The target is a bacterial antitoxin with the sequence: MLNISRDIHSLLSFKRNTLEFIEQMKHTGKPVVLTVNGKAELVVQDAESYQKLLDALERLETIAGIKQGLEDVEAGRSSRFHH

The starting antibody Fv, numbered sequentially along each chain, is: VH: EVQLQQSGAELVKPGASVKLSCTASGFTINDGSTHWVKQRPEQGLEWIGRINPEFGFLKYDPKFQGKATITADTSSNTAYLQLSSLTSEDTAVYYCARFSDNSYWGQGTTLTVSS VL: DIVLTQSQKFMSTSVGDRVSVTCKASQNIGTALAWYQQKPGQSPKALIYSASNRQSGVPDRFTGSGSGTDFTLTISNVQSEDLAEYFCQQSATTQLTFGGGTKLEIK

The predicted pose of the binder on its target:
């Protein structure tokens, strides 16, 4: 599940170290949480890692659809498919 | 006044290890990255790597992976460069530096690796 | 790797002249380029950051220009103390690189 706790930094720190934080995010695949006035306001992720997350989510939705189809076959609703 | 004060010259034998130091005054090493640079007369300046203790950023040029180890001790305001398995190719002047809108270099440490 | 090329390894000039040291990057680095001066027997000293901004205490005869791939350090009214080697450095990535250097001789 989502656990963002380790990479919480101020917006100012992020601005001062932008390239390094981007590199870190690309290597870990994990986002950075940015605080403003001590409050978590933003979740930032490099574009490539975010796209990988979106691709992974799409694949999970596809797998869920396939699993539902296979359950219909197993329950005998699919006798026509075996011929 | 901002300064980076490096440890003194070293004469060491091949195969040994050495640890060079770089002490900051006028600022804390926790506020940015401390970089290490190697200079040989005909080889120019070679970036070794850097450490930012505040965020744990540590990076090496691939050429120095396995050769160099960069560490920092924020309590003494000192960064370190350790070089292992020394050879004659490690004979050089080594600088620590801070690269920013207000960049500073240490005075350099001469390392001589000699049989 | 971003390669910085300083095509002139040696340059010779006279006091009072204007000289330009060039640096070419192998890819677009925006303005993420610095210039350093190293006098004989000394450590490098910063001159220019972000391609065109003089560091505090640097005489205004030193001027940086350029962006993208082509950069120039111009020294106007050259002085005898400007005898040094000049290096460019890029910071467009977290892996820094330096140019090969340009040695300036004063006749």
């Amino acid at each position: 599940m989502l656990n963002i706790s380790r990479d919480i930094h101020s917006l100012l720190s992020f601005k001062r170290n932008t390239l390094e934080f981007i590199e870190q995010m690309k290597h870990t695949g994990k986002p950075v949480v940015l605080t403003v006035n001590g409050k978590a306001e933003l979740v930032v992720q490099d574009a490539e890692s975010y796209q990988k997350l979106l691709d992974a989510l799409e694949r999970l939705e596809t797998i869920a659809g396939i699993k539902q189809g296979l359950e219909d076959v197993e329950a005998g609703r699919s006798s026509r498919f075996h011929h | 006044e901002v300064q980076l004060q490096q440890s003194g010259a070293e004469l060491v034998k091949p195969g040994a290890s050495v640890k060079l130091s770089c002490t900051a005054s006028g600022f804390t090493i926790n506020d940015g990255s401390t970089h290490w640079v190697k200079q040989r007369p005909e080889q120019g300046l070679e970036w070794i790597g850097r450490i930012n203790p505040e965020f744990g950023f540590l990076k090496y040029d691939p050429k120095f992976q396995g050769k160099a180890t960069i560490t920092a001790d924020t309590s003494s305001n000192t960064a370190y460069l350790q070089l292992s398995s020394l050879t004659s190719e490690d004979t050089a002047v080594y600088y620590c530096a801070r690269f920013s809108d207000n960049s500073y270099w240490g005075q350099g440490t001469t390392l001589t690796v000699s049989s | 790797d971003i390669v910085l090329t300083q095509s002139q390894k040696f340059m010779s000039t006279s006091v009072g002249d204007r000289v330009s040291v060039t640096c070419k990057a192998s890819q677009n680095i925006g303005t993420a380029l610095a210039w350093y001066q190293q006098k004989p027997g000394q450590s490098p000293k910063a001159l220019i950051y972000s391609a065109s901004n003089r560091q505090s205490g640097v005489p205004d005869r030193f001027t940086g220009s350029g962006s993208g791939t082509d950069f120039t350090l111009t020294i106007s009214n050259v002085q005898s103390e400007d005898l040094a080697e000049y290096f460019c450095q890029q910071s467009a990535t977290t892996q820094l690189t330096f140019g090969g250097g340009t040695k300036l001789e004063i006749k």

All structures and outcomes here are computed predictions, and none has been confirmed by experiment.

## Heavy 59 and light 91

Heavy Lys59 forms a salt bridge with the target's Glu23, while light Ser91 grazes its Leu19. What happens to binding with arginine in place of Lys59 and glycine in place of Ser91?

It is predicted to go down, and no reliable pose emerges. Arginine keeps the charge, so its shape or glycine's flexibility may be responsible.

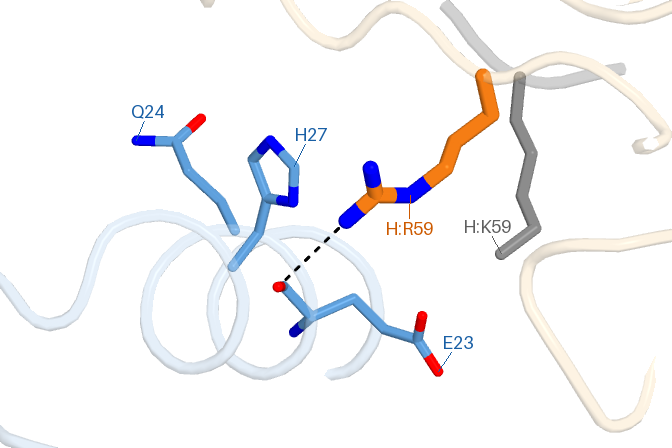
Arginine in place of heavy Lys59 near the target's Glu23, Gln24 and His27, with the old side chain gray, the new one orange and target residues blue. Each close-up shows one of several predicted models, with close polar atoms joined by dashes; the text goes by what most predictions agree on, which may be fewer bonds.

## Heavy 52 and light 94

Heavy Asn52 hydrogen-bonds to the target's Asn17. Light Thr94 rests against the target's Leu19, Glu20 and Glu23, hydrogen-bonding to the last. Would serine in place of Asn52 and glycine in place of Thr94 make a better binder?

No, a worse one is expected, with its placement uncertain. Glycine has no side chain to make threonine's contacts, though serine may contribute too.

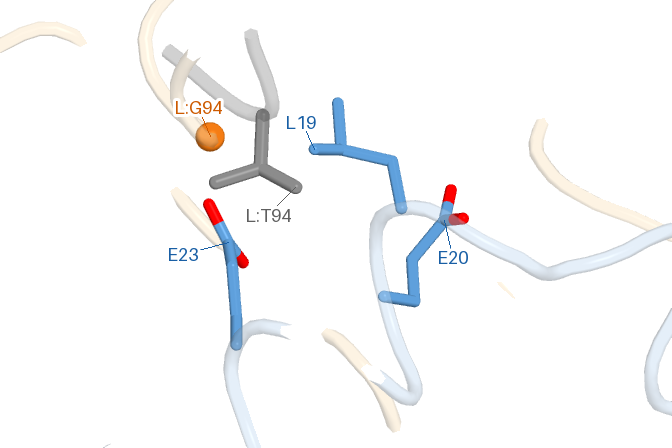
Glycine in place of light Thr94, beside the target's Leu19, Glu20 and Glu23.

## Heavy 54 and light 94

Take threonine in place of heavy Glu54, which brushes the target's Ser13, and tyrosine in place of light Thr94, the partner of its Glu23. Is this variant predicted to bind better?

No, worse, and without a dependable pose. Tyrosine may be too bulky here, but the two mutations cannot be separated.

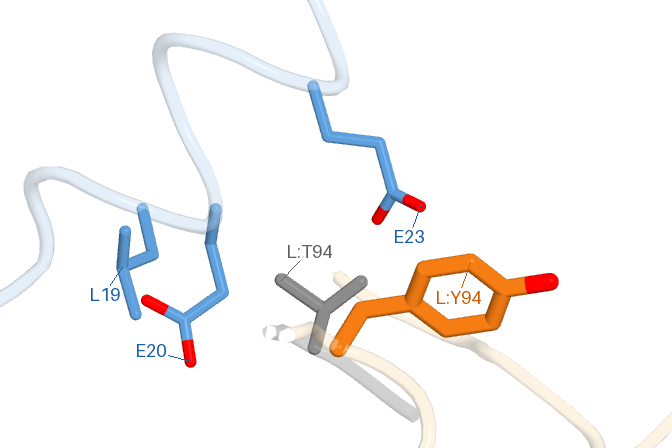
Tyrosine in place of light Thr94, laid onto the parent's pose near the target's Leu19, Glu20 and Glu23.

## Heavy 55 and 100

Heavy Phe55 lies against the target's His9, Ser13, Asn17 and Phe21, while heavy Ser100 makes no lasting contact. How does binding respond to isoleucine in place of Phe55 and aspartate in place of Ser100?

Predicted binding rises sharply, and this variant becomes the parent sequence. Ile55 touches the target's Asn17, Phe21 and Gln24. Heavy Phe57 leaves the target's Asn17 and Phe21, while its Glu20 gains hydrogen bonds from heavy Ser33 and Asn52 and packing from heavy Arg50.

The smaller, branched side chain may let the loop settle around Glu20. Asp100 also lacks lasting contacts but could act indirectly, so neither mutation earns sole credit.

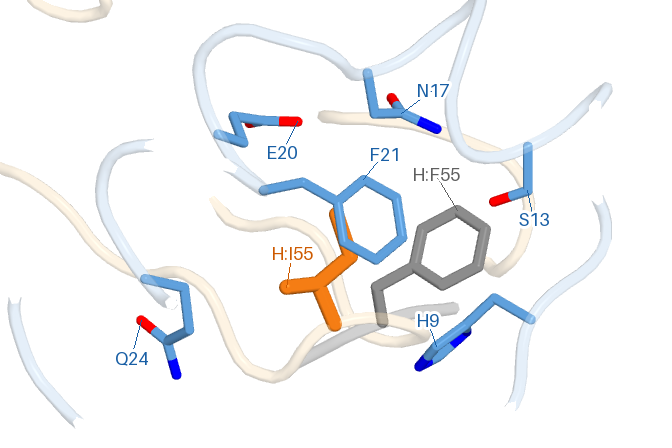
Isoleucine in place of heavy Phe55, among the target's His9, Ser13, Asn17, Glu20, Phe21 and Gln24.

## Heavy 52

Heavy Asn52 now hydrogen-bonds to the target's Asn17 and Glu20. Would serine in place of Asn52, on its own, be worth ordering?

No, a weaker binder is predicted. Serine holds Asn17 but loses Glu20, probably because it is too short. Heavy Asp31 gains a salt bridge to the target's Arg16, apparently without making up the loss.

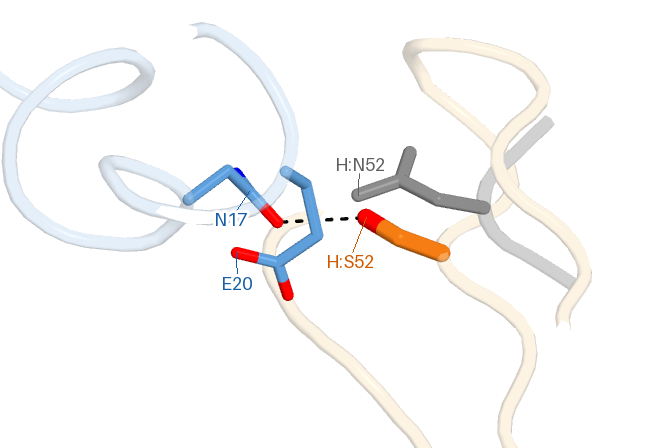
Serine in place of heavy Asn52, with the target's Asn17 and Glu20.

## Heavy 33 and 56

Heavy Ser33 hydrogen-bonds to the target's Glu20, and heavy Gly56 just reaches its Gln24. Is a variant with tyrosine in place of Ser33 and serine in place of Gly56 predicted to be better?

No, far worse, with no convincing pose. Tyrosine could crowd Glu20, or the loop may need glycine's backbone freedom.

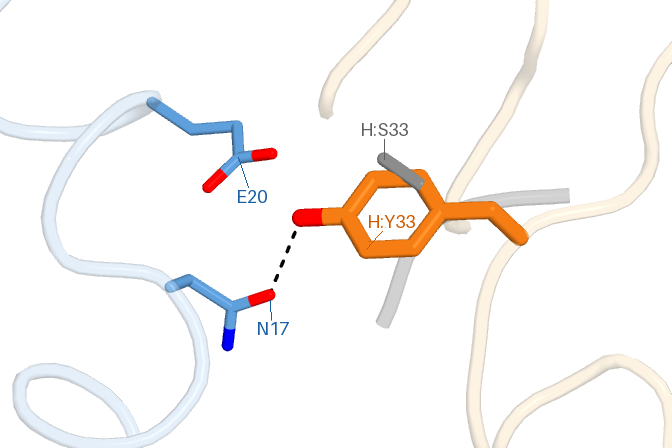
Tyrosine in place of heavy Ser33, near the target's Asn17 and Glu20.

## Heavy 54 and light 94 again

In the parent sequence, heavy Glu54 hydrogen-bonds to the target's His9 and Ser13, and light Thr94 to its Glu23. What happens with tyrosine in place of Glu54 and glutamate in place of Thr94?

Predicted binding falls steeply, and the pose is unresolved. Tyrosine may forfeit those hydrogen bonds, while the new glutamate could repel the target's Glu20 and Glu23.

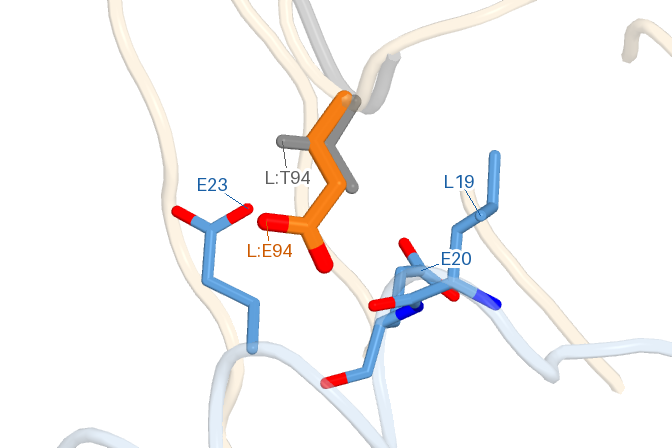
Glutamate in place of light Thr94, laid onto the parent's pose beside the target's Leu19, Glu20 and Glu23.

## An acid at heavy 52

Recall that heavy Asn52 bonds to the target's Asn17 and Glu20. Would glutamate in place of Asn52 give us a better binder?

No, a much worse one is predicted. Glu52 leans on Asn17 but makes neither hydrogen bond. A negative charge is probably unwelcome so near Glu20.

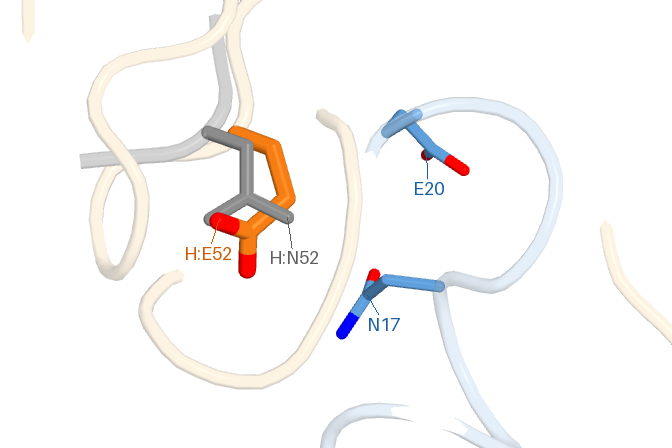
Glutamate in place of heavy Asn52, with the target's Asn17 and Glu20.

## A base at heavy 52

Is arginine in place of heavy Asn52, facing the same two target residues, predicted to do better than the parent sequence?

No, worse. Yet Arg52 forms a salt bridge with the target's Glu20 and hydrogen-bonds to its Ser13 and Asn17, so the contacts do not explain the result. Perhaps confining a long, charged side chain costs more than these bonds return.

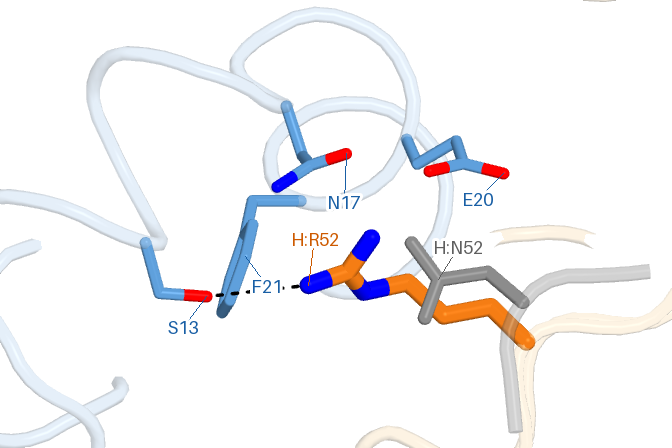
Arginine in place of heavy Asn52, among the target's Ser13, Asn17, Glu20 and Phe21.

## Heavy 50 and 54

Heavy Arg50 makes a salt bridge with the target's Glu20, and heavy Glu54 bonds to its His9 and Ser13. Where does binding go with tyrosine in place of Arg50 and aspartate in place of Glu54?

Far down, the prediction says, with no trustworthy pose. Tyrosine removes a positive charge and aspartate shortens the acid's reach, and either could matter.

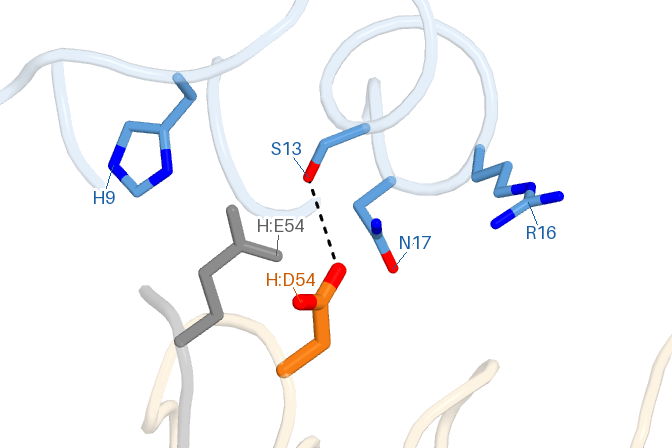
Aspartate in place of heavy Glu54, near the target's His9, Ser13, Arg16 and Asn17.

## Heavy 50 and 55

Consider isoleucine in place of heavy Arg50, which pairs with the target's Glu20, and leucine in place of heavy Ile55, which touches its Asn17, Phe21 and Gln24. Would ordering this get us a better binder?

No, a poorer one is expected. Ile50 touches Glu20 without a salt bridge, and heavy Asn52 loses its hold there too. Leu55 meets Glu20, Phe21 and Gln24. Leaving Glu20 short of polar partners is a plausible cause, though leucine's share is unknown.

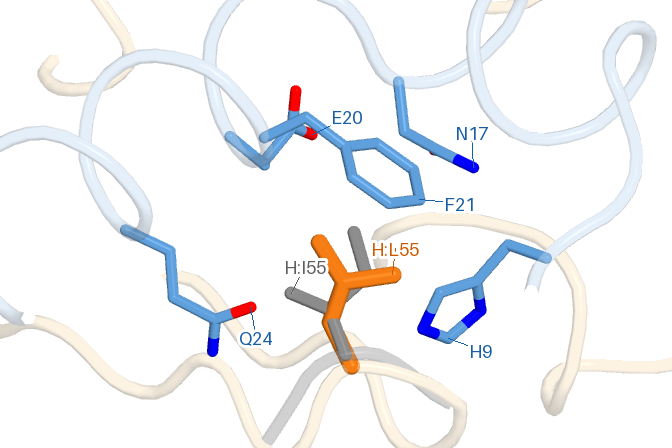
Leucine in place of heavy Ile55, among the target's His9, Asn17, Glu20, Phe21 and Gln24.

## Light 93

Light Thr93 only skims the target's Leu19. Is serine in place of Thr93 predicted to bind better?

No, comparably, and the parent sequence stays. Serine skims Leu19 too, suggesting that threonine's extra methyl group does little.

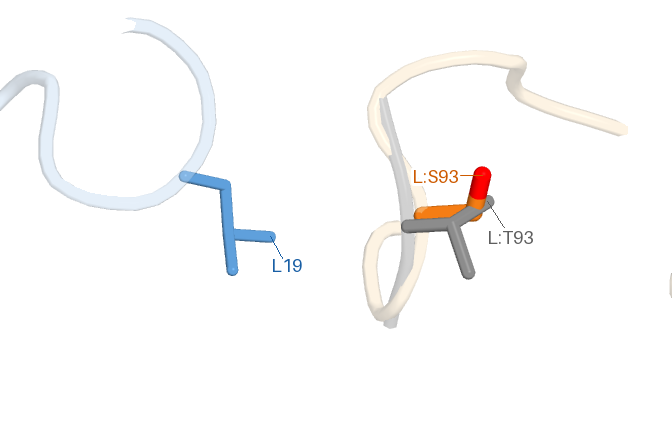
Serine in place of light Thr93, beside the target's Leu19.

## A ring at heavy 52

Heavy Asn52 still hydrogen-bonds to the target's Asn17 and Glu20. What happens to binding with phenylalanine in place of Asn52?

It is predicted to go up, and this variant becomes the parent sequence. The ring gives up both bonds but lies across the target's Asn17, Glu20 and Phe21, while heavy Ile55 trades Asn17 for the target's His9.

Broad, uncharged packing seems to suit this spot. Heavy Asp31 also engages the target's Arg16 and Asn17, but it did so in the glutamate variant, so that alone is an unlikely explanation.

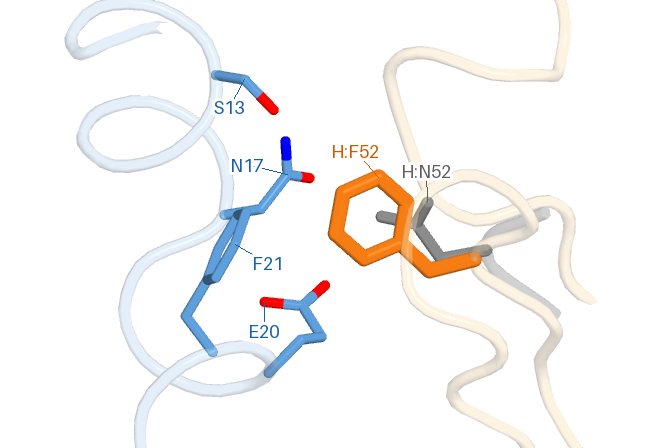
Phenylalanine in place of heavy Asn52, among the target's Ser13, Asn17, Glu20 and Phe21.

## Heavy 50 and light 94

Heavy Arg50 pairs with the target's Glu20, and light Thr94 touches its Leu19, Glu20 and Glu23. Would tyrosine in place of Arg50 and valine in place of Thr94 yield a better binder?

No, a far weaker one is predicted. Tyr50 hydrogen-bonds to Glu20 but offers no charge. Val94, shaped like threonine but lacking its hydroxyl, keeps only Leu19. Heavy Ile55 and Phe57 lose contacts as well. The two target glutamates probably miss their partners, in unknown proportion.

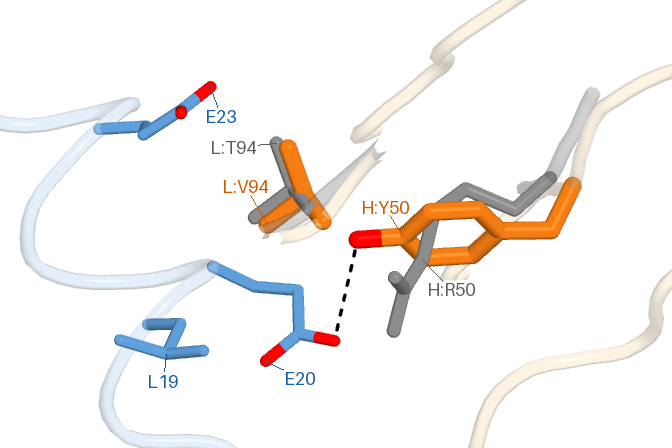
Valine in place of light Thr94 and tyrosine in place of heavy Arg50, with the target's Leu19, Glu20 and Glu23.

## Heavy 54

Heavy Glu54 hydrogen-bonds to the target's His9 and Ser13. Is tyrosine in place of Glu54, alone this time, predicted to be better?

No, far worse. The ring touches both residues but bonds to neither. Packing apparently cannot replace the carboxylate here, which may also help explain the earlier variant containing Tyr54.

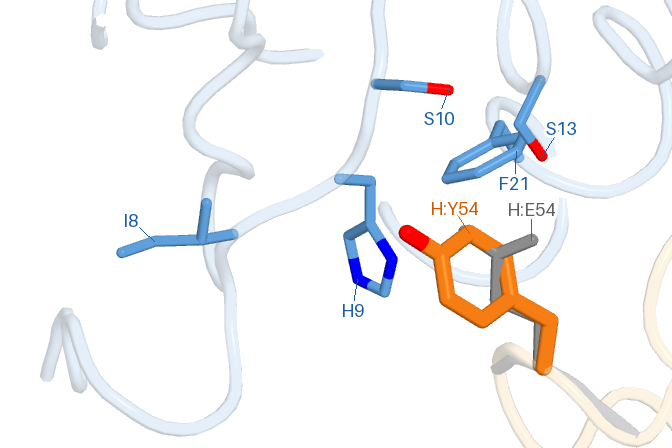
Tyrosine in place of heavy Glu54, near the target's His9, Ser13 and Phe21.

## Light 93 again

Light Thr93 has only its glancing contact with the target's Leu19. What does aspartate in place of Thr93 do to binding?

Predicted binding stays about level, so the parent sequence is kept. Asp93 sits near the like charge of the target's Glu23, and light Thr94 stops packing against its Glu20. This peripheral position may be exposed enough for water to soften the repulsion.

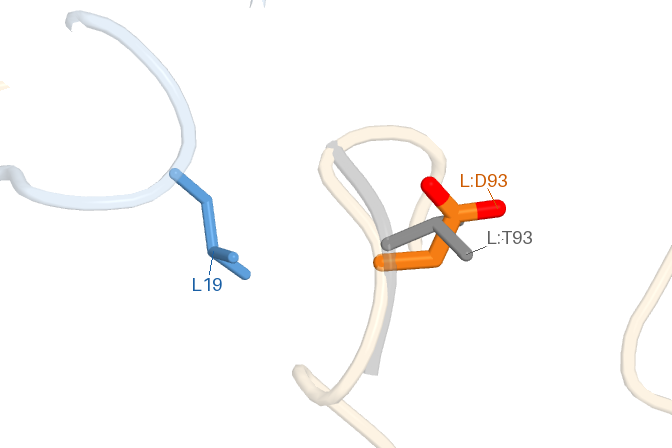
Aspartate in place of light Thr93, beside the target's Leu19.

## What does this target want?

The best design carries phenylalanine in place of Asn52, isoleucine in place of Phe55 and aspartate in place of Ser100, all on the heavy chain. It is predicted to bind far better than the starting design, with moderate confidence in its interface.

Its sequence is: VH: EVQLQQSGAELVKPGASVKLSCTASGFTINDGSTHWVKQRPEQGLEWIGRIFPEIGFLKYDPKFQGKATITADTSSNTAYLQLSSLTSEDTAVYYCARFDDNSYWGQGTTLTVSS VL: DIVLTQSQKFMSTSVGDRVSVTCKASQNIGTALAWYQQKPGQSPKALIYSASNRQSGVPDRFTGSGSGTDFTLTISNVQSEDLAEYFCQQSATTQLTFGGGTKLEIK

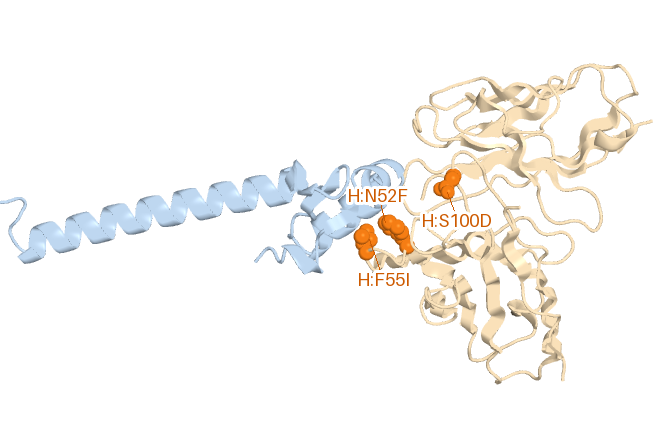
The final complex, with the target pale blue, the binder pale orange and the side chains that differ from the start as orange spheres.

The predictions favor an interface carried mostly by heavy CDR2, combining nonpolar packing with polar partners. An aromatic ring at heavy 52 covers the target's Asn17, Glu20 and Phe21. Beside it, heavy Ile55, introduced together with Asp100, and heavy Phe57 extend the packing to the target's Gln24.

The target's Glu20 is met by a positive charge at heavy 50 and a small hydroxyl at heavy 33, and its Glu23 by lysine at heavy 59 and threonine at light 94. These four positions were changed only in paired mutations, so their individual importance is inferred. Glutamate at heavy 54 suits the target's His9 and Ser13, and heavy Asp31 pairs with its Arg16. Light 93 tolerates serine or aspartate.

The predictions argue against serine or either charge at heavy 52, tyrosine at heavy 54, and combinations that strip the target's Glu20 and Glu23 of their partners.